The target was a PadR family transcriptional regulator from Clostridia.

Target sequence: MELNKEVLKGHIDTLILAILEKNDSYGFEIAKIVLEKTRFELKDGTMYISLKRLESRGLIESYWQSNSGPGNRRKYYKLTKLGTQALDIKAQEWSFVKSIMDEFLEGRDVNGIEK

Starting binder sequence: SAYVARRHTDLKELIYNTKEAAFQLRDDRDGNYDIASDARRIINLLEGLKALADDAYNAFLNGELSRDEVLAKFDAYESQVLELKAAVEAGEAQ

Structure prediction before any mutation:
Amino acid sequence: MELNKEVLKGHIDTLILAILEKNDSYGFEIAKIVLEKTRFELKDGTMYISLKRLESRGLIESYWQSNSGPGNRRKYYKLTKLGTQALDIKAQEWSFVKSIMDEFLEGRDVNGIEK
Amino acid sequence: SAYVARRHTDLKELIYNTKEAAFQLRDDRDGNYDIASDARRIINLLEGLKALADDAYNAFLNGELSRDEVLAKFDAYESQVLELKAAVEAGEAQ
Repeated sequence: MELNKEVLKGHIDTLILAILEKNDSYGFEIAKIVLEKTRFELKDGTMYISLKRLESRGLIESYWQSNSGPGNRRKYYKLTKLGTQALDIKAQEWSFVKSIMDEFLEGRDVNGIEK
Repeated sequence: SAYVARRHTDLKELIYNTKEAAFQLRDDRDGNYDIASDARRIINLLEGLKALADDAYNAFLNGELSRDEVLAKFDAYESQVLELKAAVEAGEAQ
């Protein structure tokens, strides 16, 4: 069963923050990690909007790092202290949502016949 | 081959980075119709080049293109991407 794309889109910023908590990374690599982990391909424009939003809120910041190829540079992003705090809050919120959903969905019959 | 796959990935990264800069130019110059419009045109061209690169790589995997043929296509697409990158940089200087 595949995840509904609209549900996943609501969590893209959190996924980006979680990826950056492990290592600084650049947009192309972040997009590849998301595709590999979720099977959901982010459009480049969607990735740009998310990264710009996170940066404007001070949750991430960027820096340039040279590649060995001519004319190639990578714009790396790193998590800020504020970004770490935001991620912690998102993780707590998710844990709470999960506990609520587990309680209400406990014991559901997959056959769909209940009195 | 590993080399062809690496060239394909490198070309896609170059395209991605150039698009990222073009998105930024479009937004930074939202009040300058000519510059923002040029940035949108560049974004569309880069999207086309990505599709061509993916198609060429798939043709190579299917045996429809030889190693030399697909690498020649990647070289041609890379040259065009570099021209578009220069155009983005020119817009940034204005």

Nothing was measured in the lab; all structures and effects on binding were computed.

## Candidate 1: Y16I+N17S

On the binder's first helix, Tyr16 lay against target Gly27, Phe28 and Asp44, while Asn17 hydrogen-bonded to the backbone of target Arg73. According to the prediction, Y16I+N17S made the binder far worse at holding the target than the starting design. No reliable binding position emerged. Losing either the broad ring or the hydrogen bond could have been responsible.

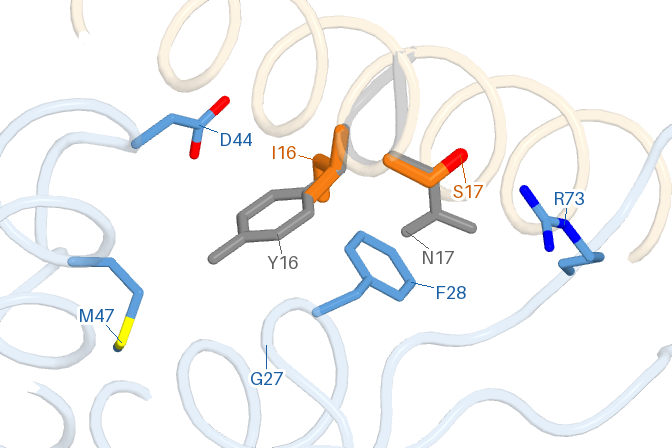
Y16I+N17S overlaid on the earlier pose, with old side chains gray, new ones orange, and target Gly27, Phe28, Asp44 and Arg73 blue. Only one of the repeated predictions is pictured each time, with dashes for its possible hydrogen bonds; the text counts only contacts that most of the models share.

## Candidate 2: K19S+F23K+D34E

Binder Lys19 formed a salt bridge with target Asp44, and Phe23, a turn further along, covered target Asp44, Gly45 and Tyr48. Asp34, on the binder's second helix, had no steady partner. Following K19S+F23K+D34E, the binder was predicted to bind far more weakly. It could not be placed with confidence, plausibly because a charge pair and an aromatic surface had gone together.

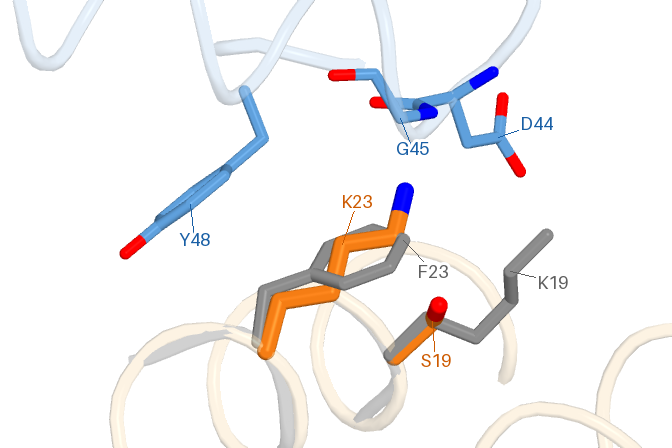
K19S+F23K overlaid on the earlier pose beside target Asp44, Gly45 and Tyr48.

## Candidate 3: Y16L

This replacement exchanged only binder Tyr16, the ring against target Gly27, Phe28 and Asp44. In the model, Y16L seemed to hurt greatly. The complex became uncertain, suggesting that hydrophobicity was not enough. Glycine leaves its backbone exposed, and a flat ring can probably cover it better than branched leucine or isoleucine.

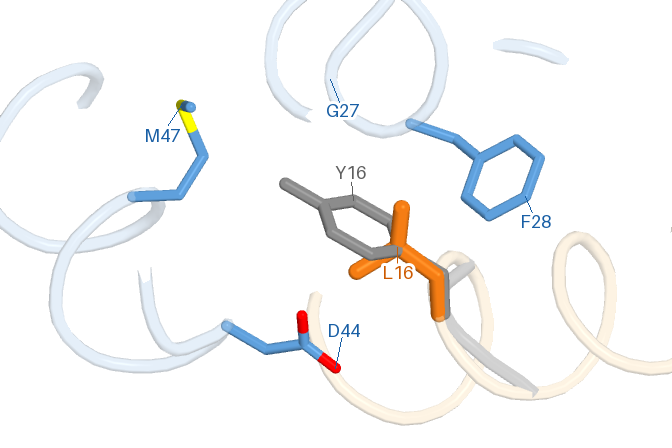
Y16L overlaid on the earlier pose beside target Gly27, Phe28, Asp44 and Met47.

## Candidate 4: K12R

Lys12, on the binder's first helix, rested on target Phe28. The K12R variant was expected to bind more tightly than the starting design, and it became the best design so far. Arg12 kept the Phe28 contact and added a salt bridge to target Glu41, while binder Lys50 gained one to target Asp44. Arginine's longer reach and broader charged tip probably let it serve both neighbours.

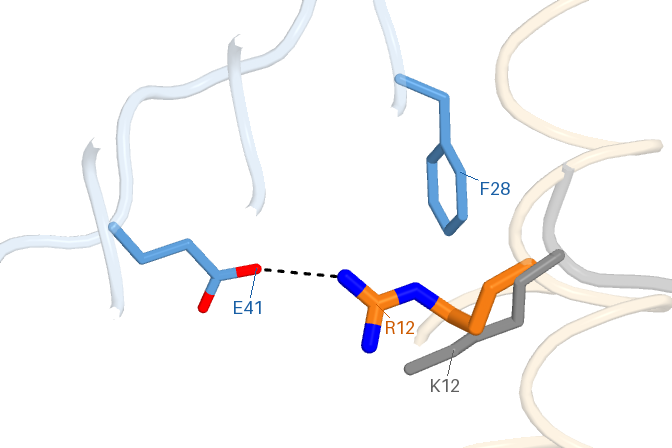
K12R with target Phe28 and Glu41.

## Candidate 5: L14M+F23D+K50M

Binder Leu14 made no lasting target contact, Phe23 covered target Asp44, Gly45 and Tyr48, and Lys50 reached from the second helix to target Glu41 and Asp44. As a result of L14M+F23D+K50M, predicted affinity fell sharply. No dependable complex formed in the model. Adding a negative charge and removing a positive one near Asp44 may have caused repulsion, though the replacements were not separated.

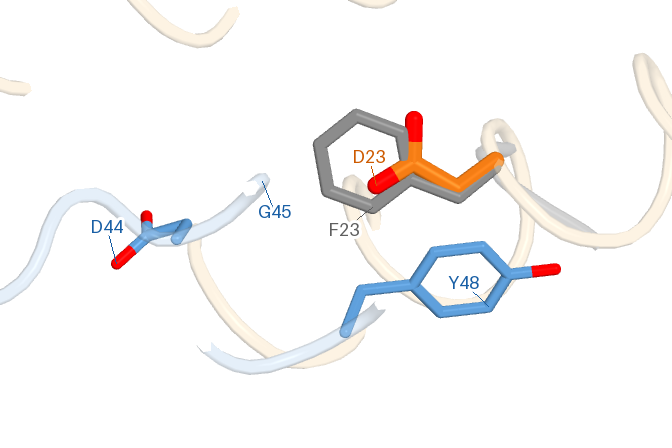
F23D overlaid on the earlier pose beside target Asp44, Gly45 and Tyr48.

## Candidate 6: E13P

Glu13, on the binder's first helix, leaned on target Phe28 and formed a salt bridge with target Arg74. According to the prediction, E13P left the binder far worse at holding the target. Its placement became unreliable. Proline lacks both the charge and the backbone amide hydrogen that a helix uses, so it could have damaged contact and fold alike.

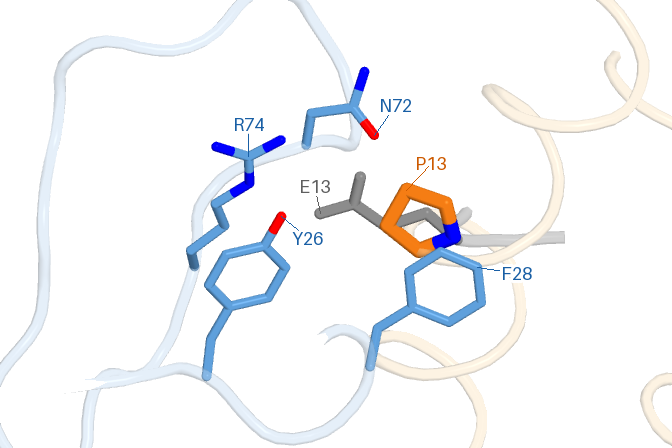
E13P overlaid on the earlier pose beside target Tyr26, Phe28 and Arg74.

## Candidate 7: E13W

Here tryptophan took the place of binder Glu13, next to target Phe28 and Arg74. Following E13W, modelled binding was much weaker, with no convincing arrangement of the partners. Helices tolerate tryptophan, so the lost salt bridge or the added bulk was a likelier cause than a broken helix.

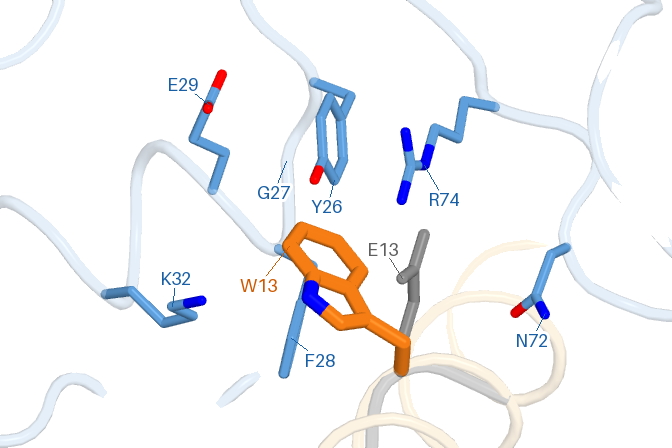
E13W overlaid on the earlier pose beside target Tyr26, Phe28, Lys32 and Arg74.

## Candidate 8: F23Q

Binder Phe23, which lay across target Asp44, Gly45 and Tyr48, was replaced on its own. The F23Q change seemed to do great harm to predicted binding. The model found no trustworthy fit. Flexible, polar glutamine presumably could not reproduce the way a ring filled the space over Gly45 and met Tyr48.

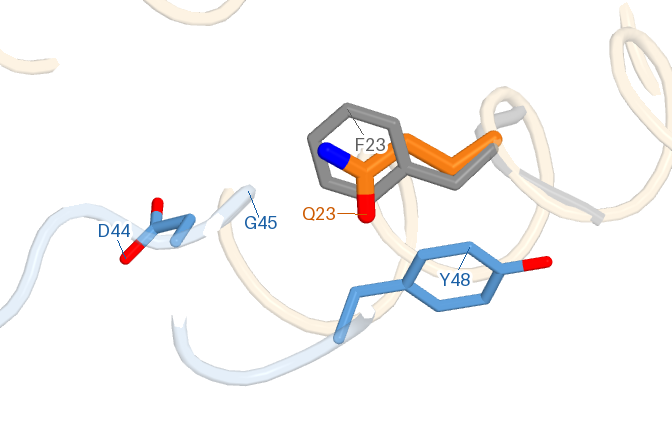
F23Q overlaid on the earlier pose beside target Asp44, Gly45 and Tyr48.

## Candidate 9: F23R

Arginine replaced binder Phe23, offering a positive charge to the same patch of target Asp44, Gly45 and Tyr48. One would have expected the F23R variant to bind far more weakly than the best design so far. Its position was unresolved. Despite the nearby acid, this patch apparently depended more on a well-fitting nonpolar surface than on charge.

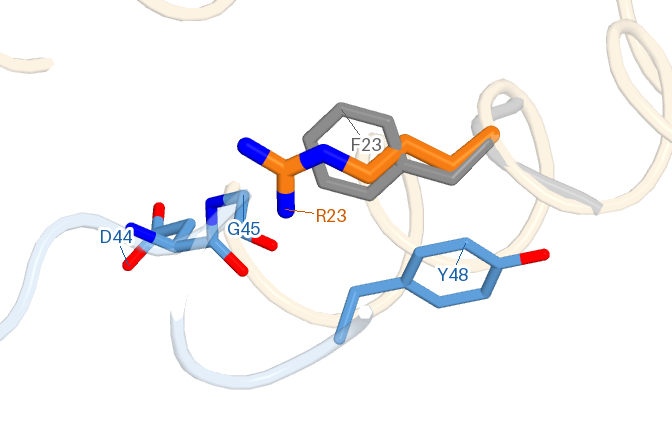
F23R overlaid on the earlier pose beside target Asp44, Gly45 and Tyr48.

## Candidate 10: D10P+R12K

Binder Asp10 had no steady target contact, whereas Arg12 engaged target Phe28 and Glu41. As a result of D10P+R12K, computed affinity dropped steeply, and no clear binding mode remained. Lys12 had supported an interface in the starting design, so the size of the loss pointed to proline disturbing the first helix.

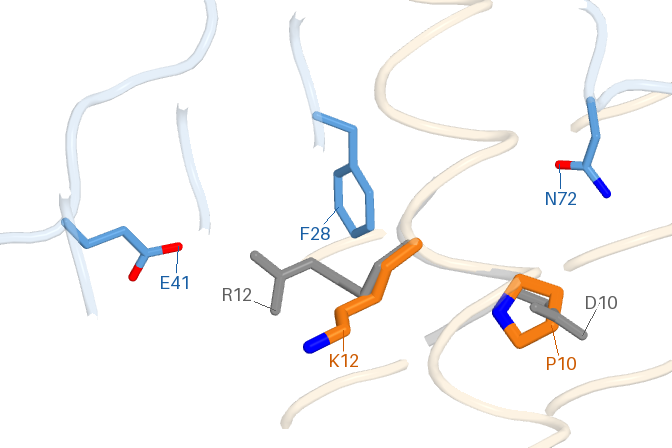
D10P+R12K overlaid on the earlier pose beside target Phe28, Glu41 and Asn72.

## Candidate 11: R26M+E83D

Arg26, on the binder's first helix, only grazed target Tyr48, and Glu83, on its third, had no regular target partner. According to the prediction, R26M+E83D made the binder better at holding the target, and both replacements were carried forward with K12R. Neither new residue touched the target steadily, so the contacts did not explain the gain.

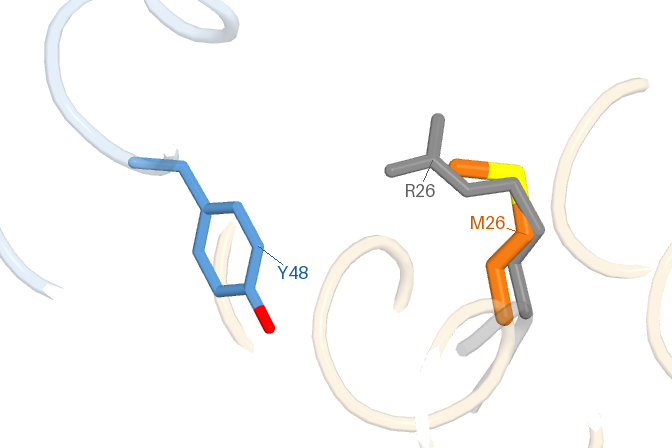
R26M with target Tyr48.

## Candidate 12: R12V

Binder Arg12 lay on target Phe28 and paired with target Glu41. Following R12V, the binder was predicted to bind more weakly. Val12 still touched Phe28, and binder Tyr16 gained a hydrogen bond to the backbone of target Gly27, but the salt bridge was gone. Like the comparison with lysine, this suggested that reaching Glu41 was arginine's advantage.

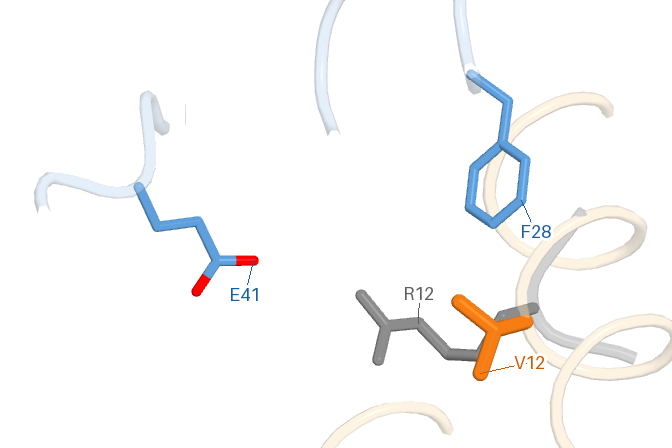
R12V with target Phe28 and Glu41.

## Candidate 13: Y16F+K19R

Binder Tyr16 contacted target Gly27, Phe28 and Asp44, and binder Lys19 paired with that same aspartate. The Y16F+K19R change seemed to hurt modelled binding badly. Phe16 met target Gly27, Phe28, Ala31 and Met47, while Arg19 merely brushed target Asp44 and Gly45. Binder Glu20 also lost its hydrogen bond to target Tyr77. A looser hold around Asp44 may have been the cause, but neither replacement could be blamed alone.

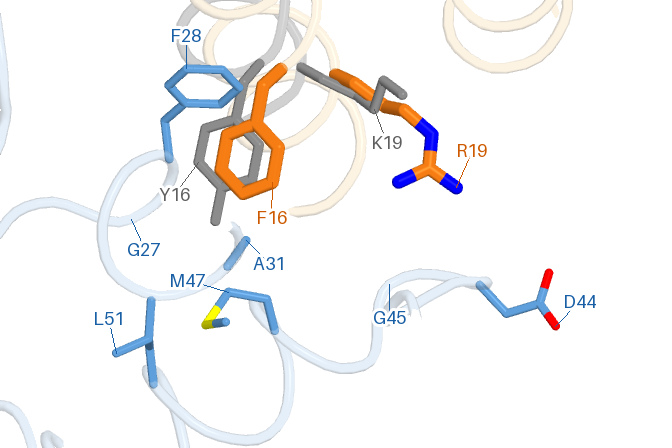
Y16F+K19R with target Gly27, Phe28, Ala31, Asp44, Gly45 and Met47.

## Candidate 14: E13K+F23W+Q24R

Binder Glu13 engaged target Phe28 and Arg74, Phe23 covered target Asp44, Gly45 and Tyr48, and its neighbour Gln24 hydrogen-bonded to that tyrosine. The E13K+F23W+Q24R variant was expected to bind far more weakly than the best design so far. The model could not settle on a complex. Reversing the charge beside Arg74, enlarging the ring and losing the hydrogen bond were all possible causes.

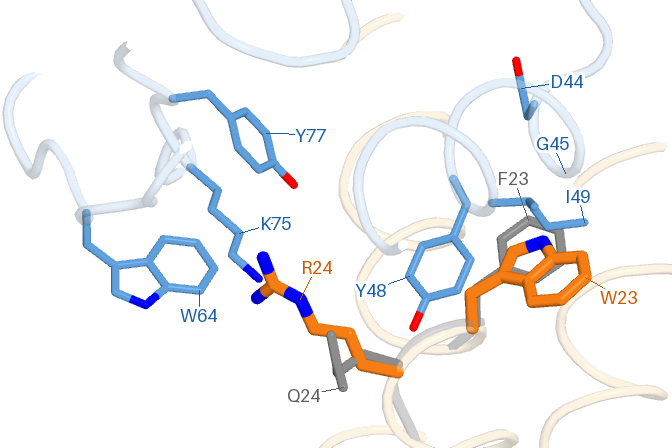
F23W+Q24R overlaid on the earlier pose beside target Asp44, Gly45, Tyr48 and Tyr77.

## Candidate 15: E20M

Glu20, between the binder's Tyr16 and Phe23 on the first helix, hydrogen-bonded to target Tyr77. As a result of E20M, predicted affinity increased, giving a new best design so far. Met20 traded that bond for packing against target Asp44 and Tyr48. It probably extended the nonpolar face while removing a negative charge near Asp44.

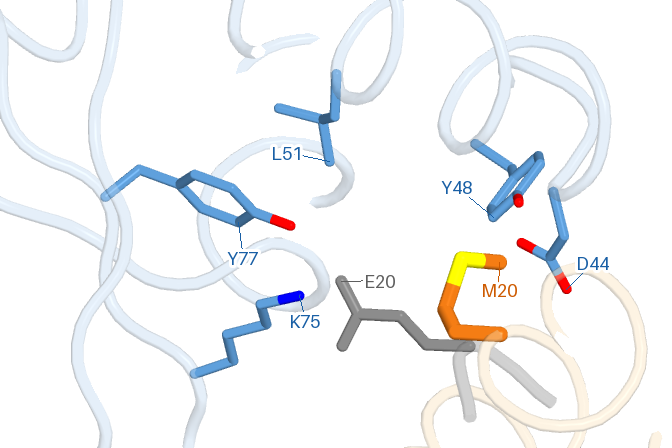
E20M with target Asp44, Tyr48 and Tyr77.

## Candidate 16: T9D+K19A+D30A

On the binder's first helix, Thr9 touched target Phe28 and Lys19 paired with target Asp44, while Asp30, in a binder loop, had no steady contact. According to the prediction, T9D+K19A+D30A improved the binder's hold, and all three were kept.

Asp9 stayed on Phe28 and added a salt bridge to target Lys32. Ala19 still touched Asp44, binder Tyr16 no longer did, and binder Lys50 shifted its salt bridge from target Glu41 to Asp44. The new charge pairs may have outweighed those lost, though no replacement was tested alone.

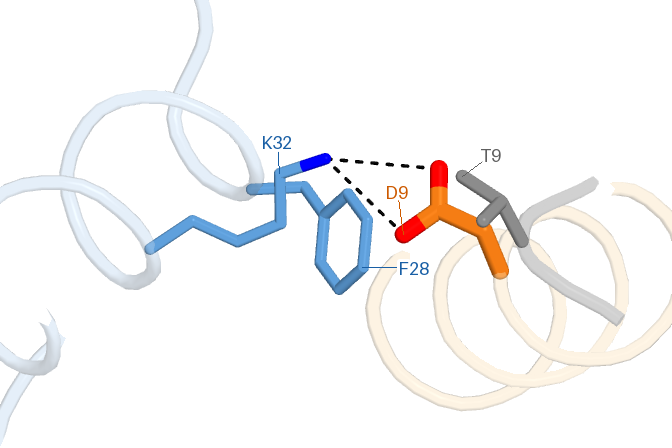
T9D with target Phe28 and Lys32.

## Candidate 17: R12P+A19L+E47D

Binder Arg12 engaged target Phe28 and Glu41, Ala19 touched target Asp44, and Glu47, on the binder's second helix, held a like charge near that aspartate. Following R12P+A19L+E47D, computed binding was far weaker. No credible placement emerged. Proline within the contact helix was a natural suspect, although crowding by leucine or the shorter acid could have contributed.

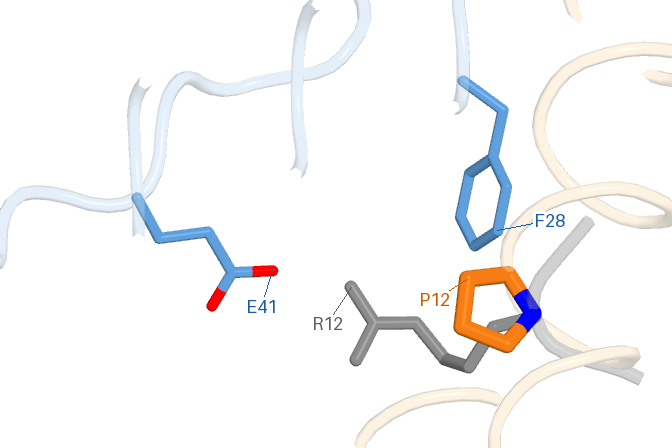
R12P overlaid on the earlier pose beside target Phe28 and Glu41.

## Candidate 18: M20L

Binder Met20 lay against target Asp44 and Tyr48. In the prediction, M20L seemed to hurt severely. Leu20 kept only the Tyr48 contact, although binder Tyr16 again touched Asp44. Methionine's advantage therefore probably came from its long, unbranched shape as well as its lack of charge.

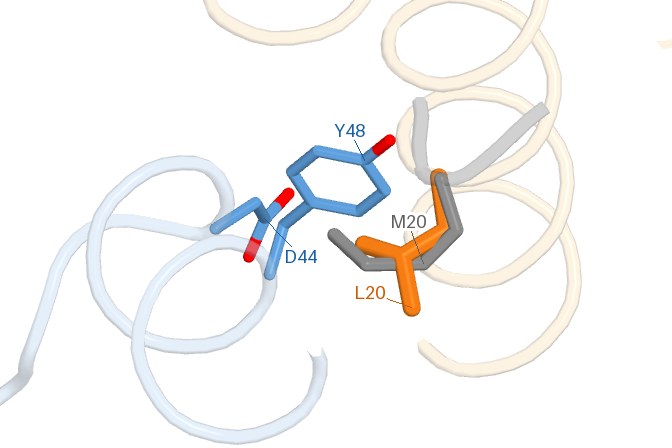
M20L with target Asp44 and Tyr48.

## Candidate 19: E13M

Methionine, of similar length, replaced binder Glu13, the partner of target Phe28 and Arg74. One would have expected the E13M variant to bind much more weakly than the best design so far. The complex was poorly defined. Because methionine suits helices and adds little bulk, the lost salt bridge was the simplest explanation, and it fitted every replacement tried here.

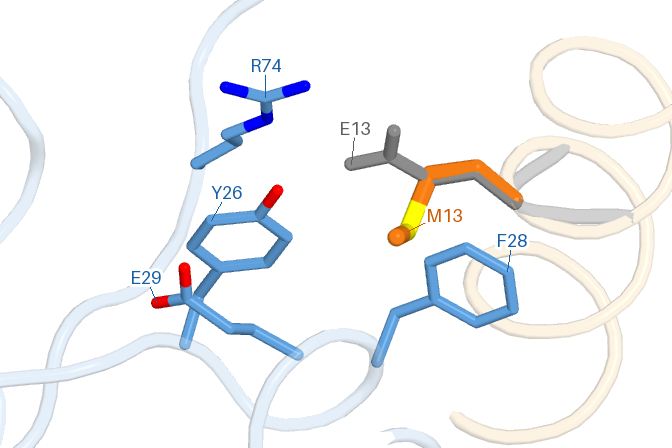
E13M overlaid on the earlier pose beside target Tyr26, Phe28, Glu29 and Arg74.

## What the predictions favored

Candidate 16 was the best overall. It carried T9D+K12R+K19A+E20M+R26M+D30A+E83D and was predicted to bind far better than the starting design, through a confidently modelled interface.

Final binder sequence: SAYVARRHDDLRELIYNTAMAAFQLMDDRAGNYDIASDARRIINLLEGLKALADDAYNAFLNGELSRDEVLAKFDAYESQVLDLKAAVEAGEAQ

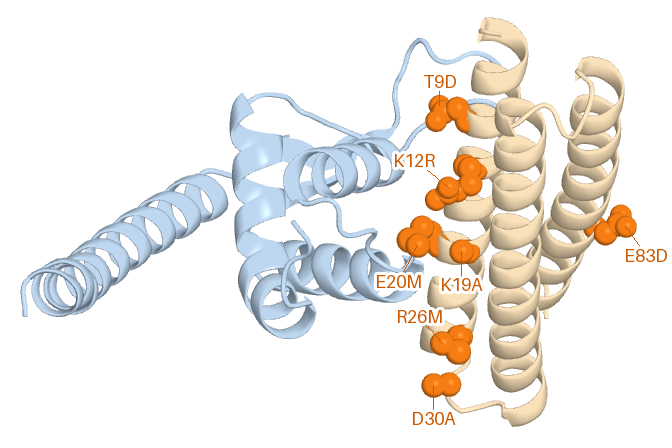
The final complex, with the target pale blue, the binder pale orange and side chains that differ from the start as orange spheres.

The predictions favored an interface carried by one face of the binder's first helix. Around target Phe28, they preferred side chains that touched the ring while reaching an opposite charge: arginine at binder position 12 for target Glu41, glutamate at 13 for target Arg74 and, less certainly, aspartate at 9 for target Lys32.

Further along, shape appeared to matter most. The favored binder residues were Tyr16 against target Gly27, Phe28 and Met47, unbranched Met20 against target Asp44 and Tyr48, and Phe23 over target Asp44, Gly45 and Tyr48. A small alanine sufficed at binder position 19 in a design where binder Lys50 paired with Asp44. At the edge, binder Gln24 and Asp27 supplied hydrogen bonds to target Lys52 and Tyr48, respectively, though neither was tested alone.

The predictions argued against proline in the binder's contact helix, loss of the acid at 13, valine at 12, branched aliphatic side chains at 16 or 20, and polar or charged ones at 23.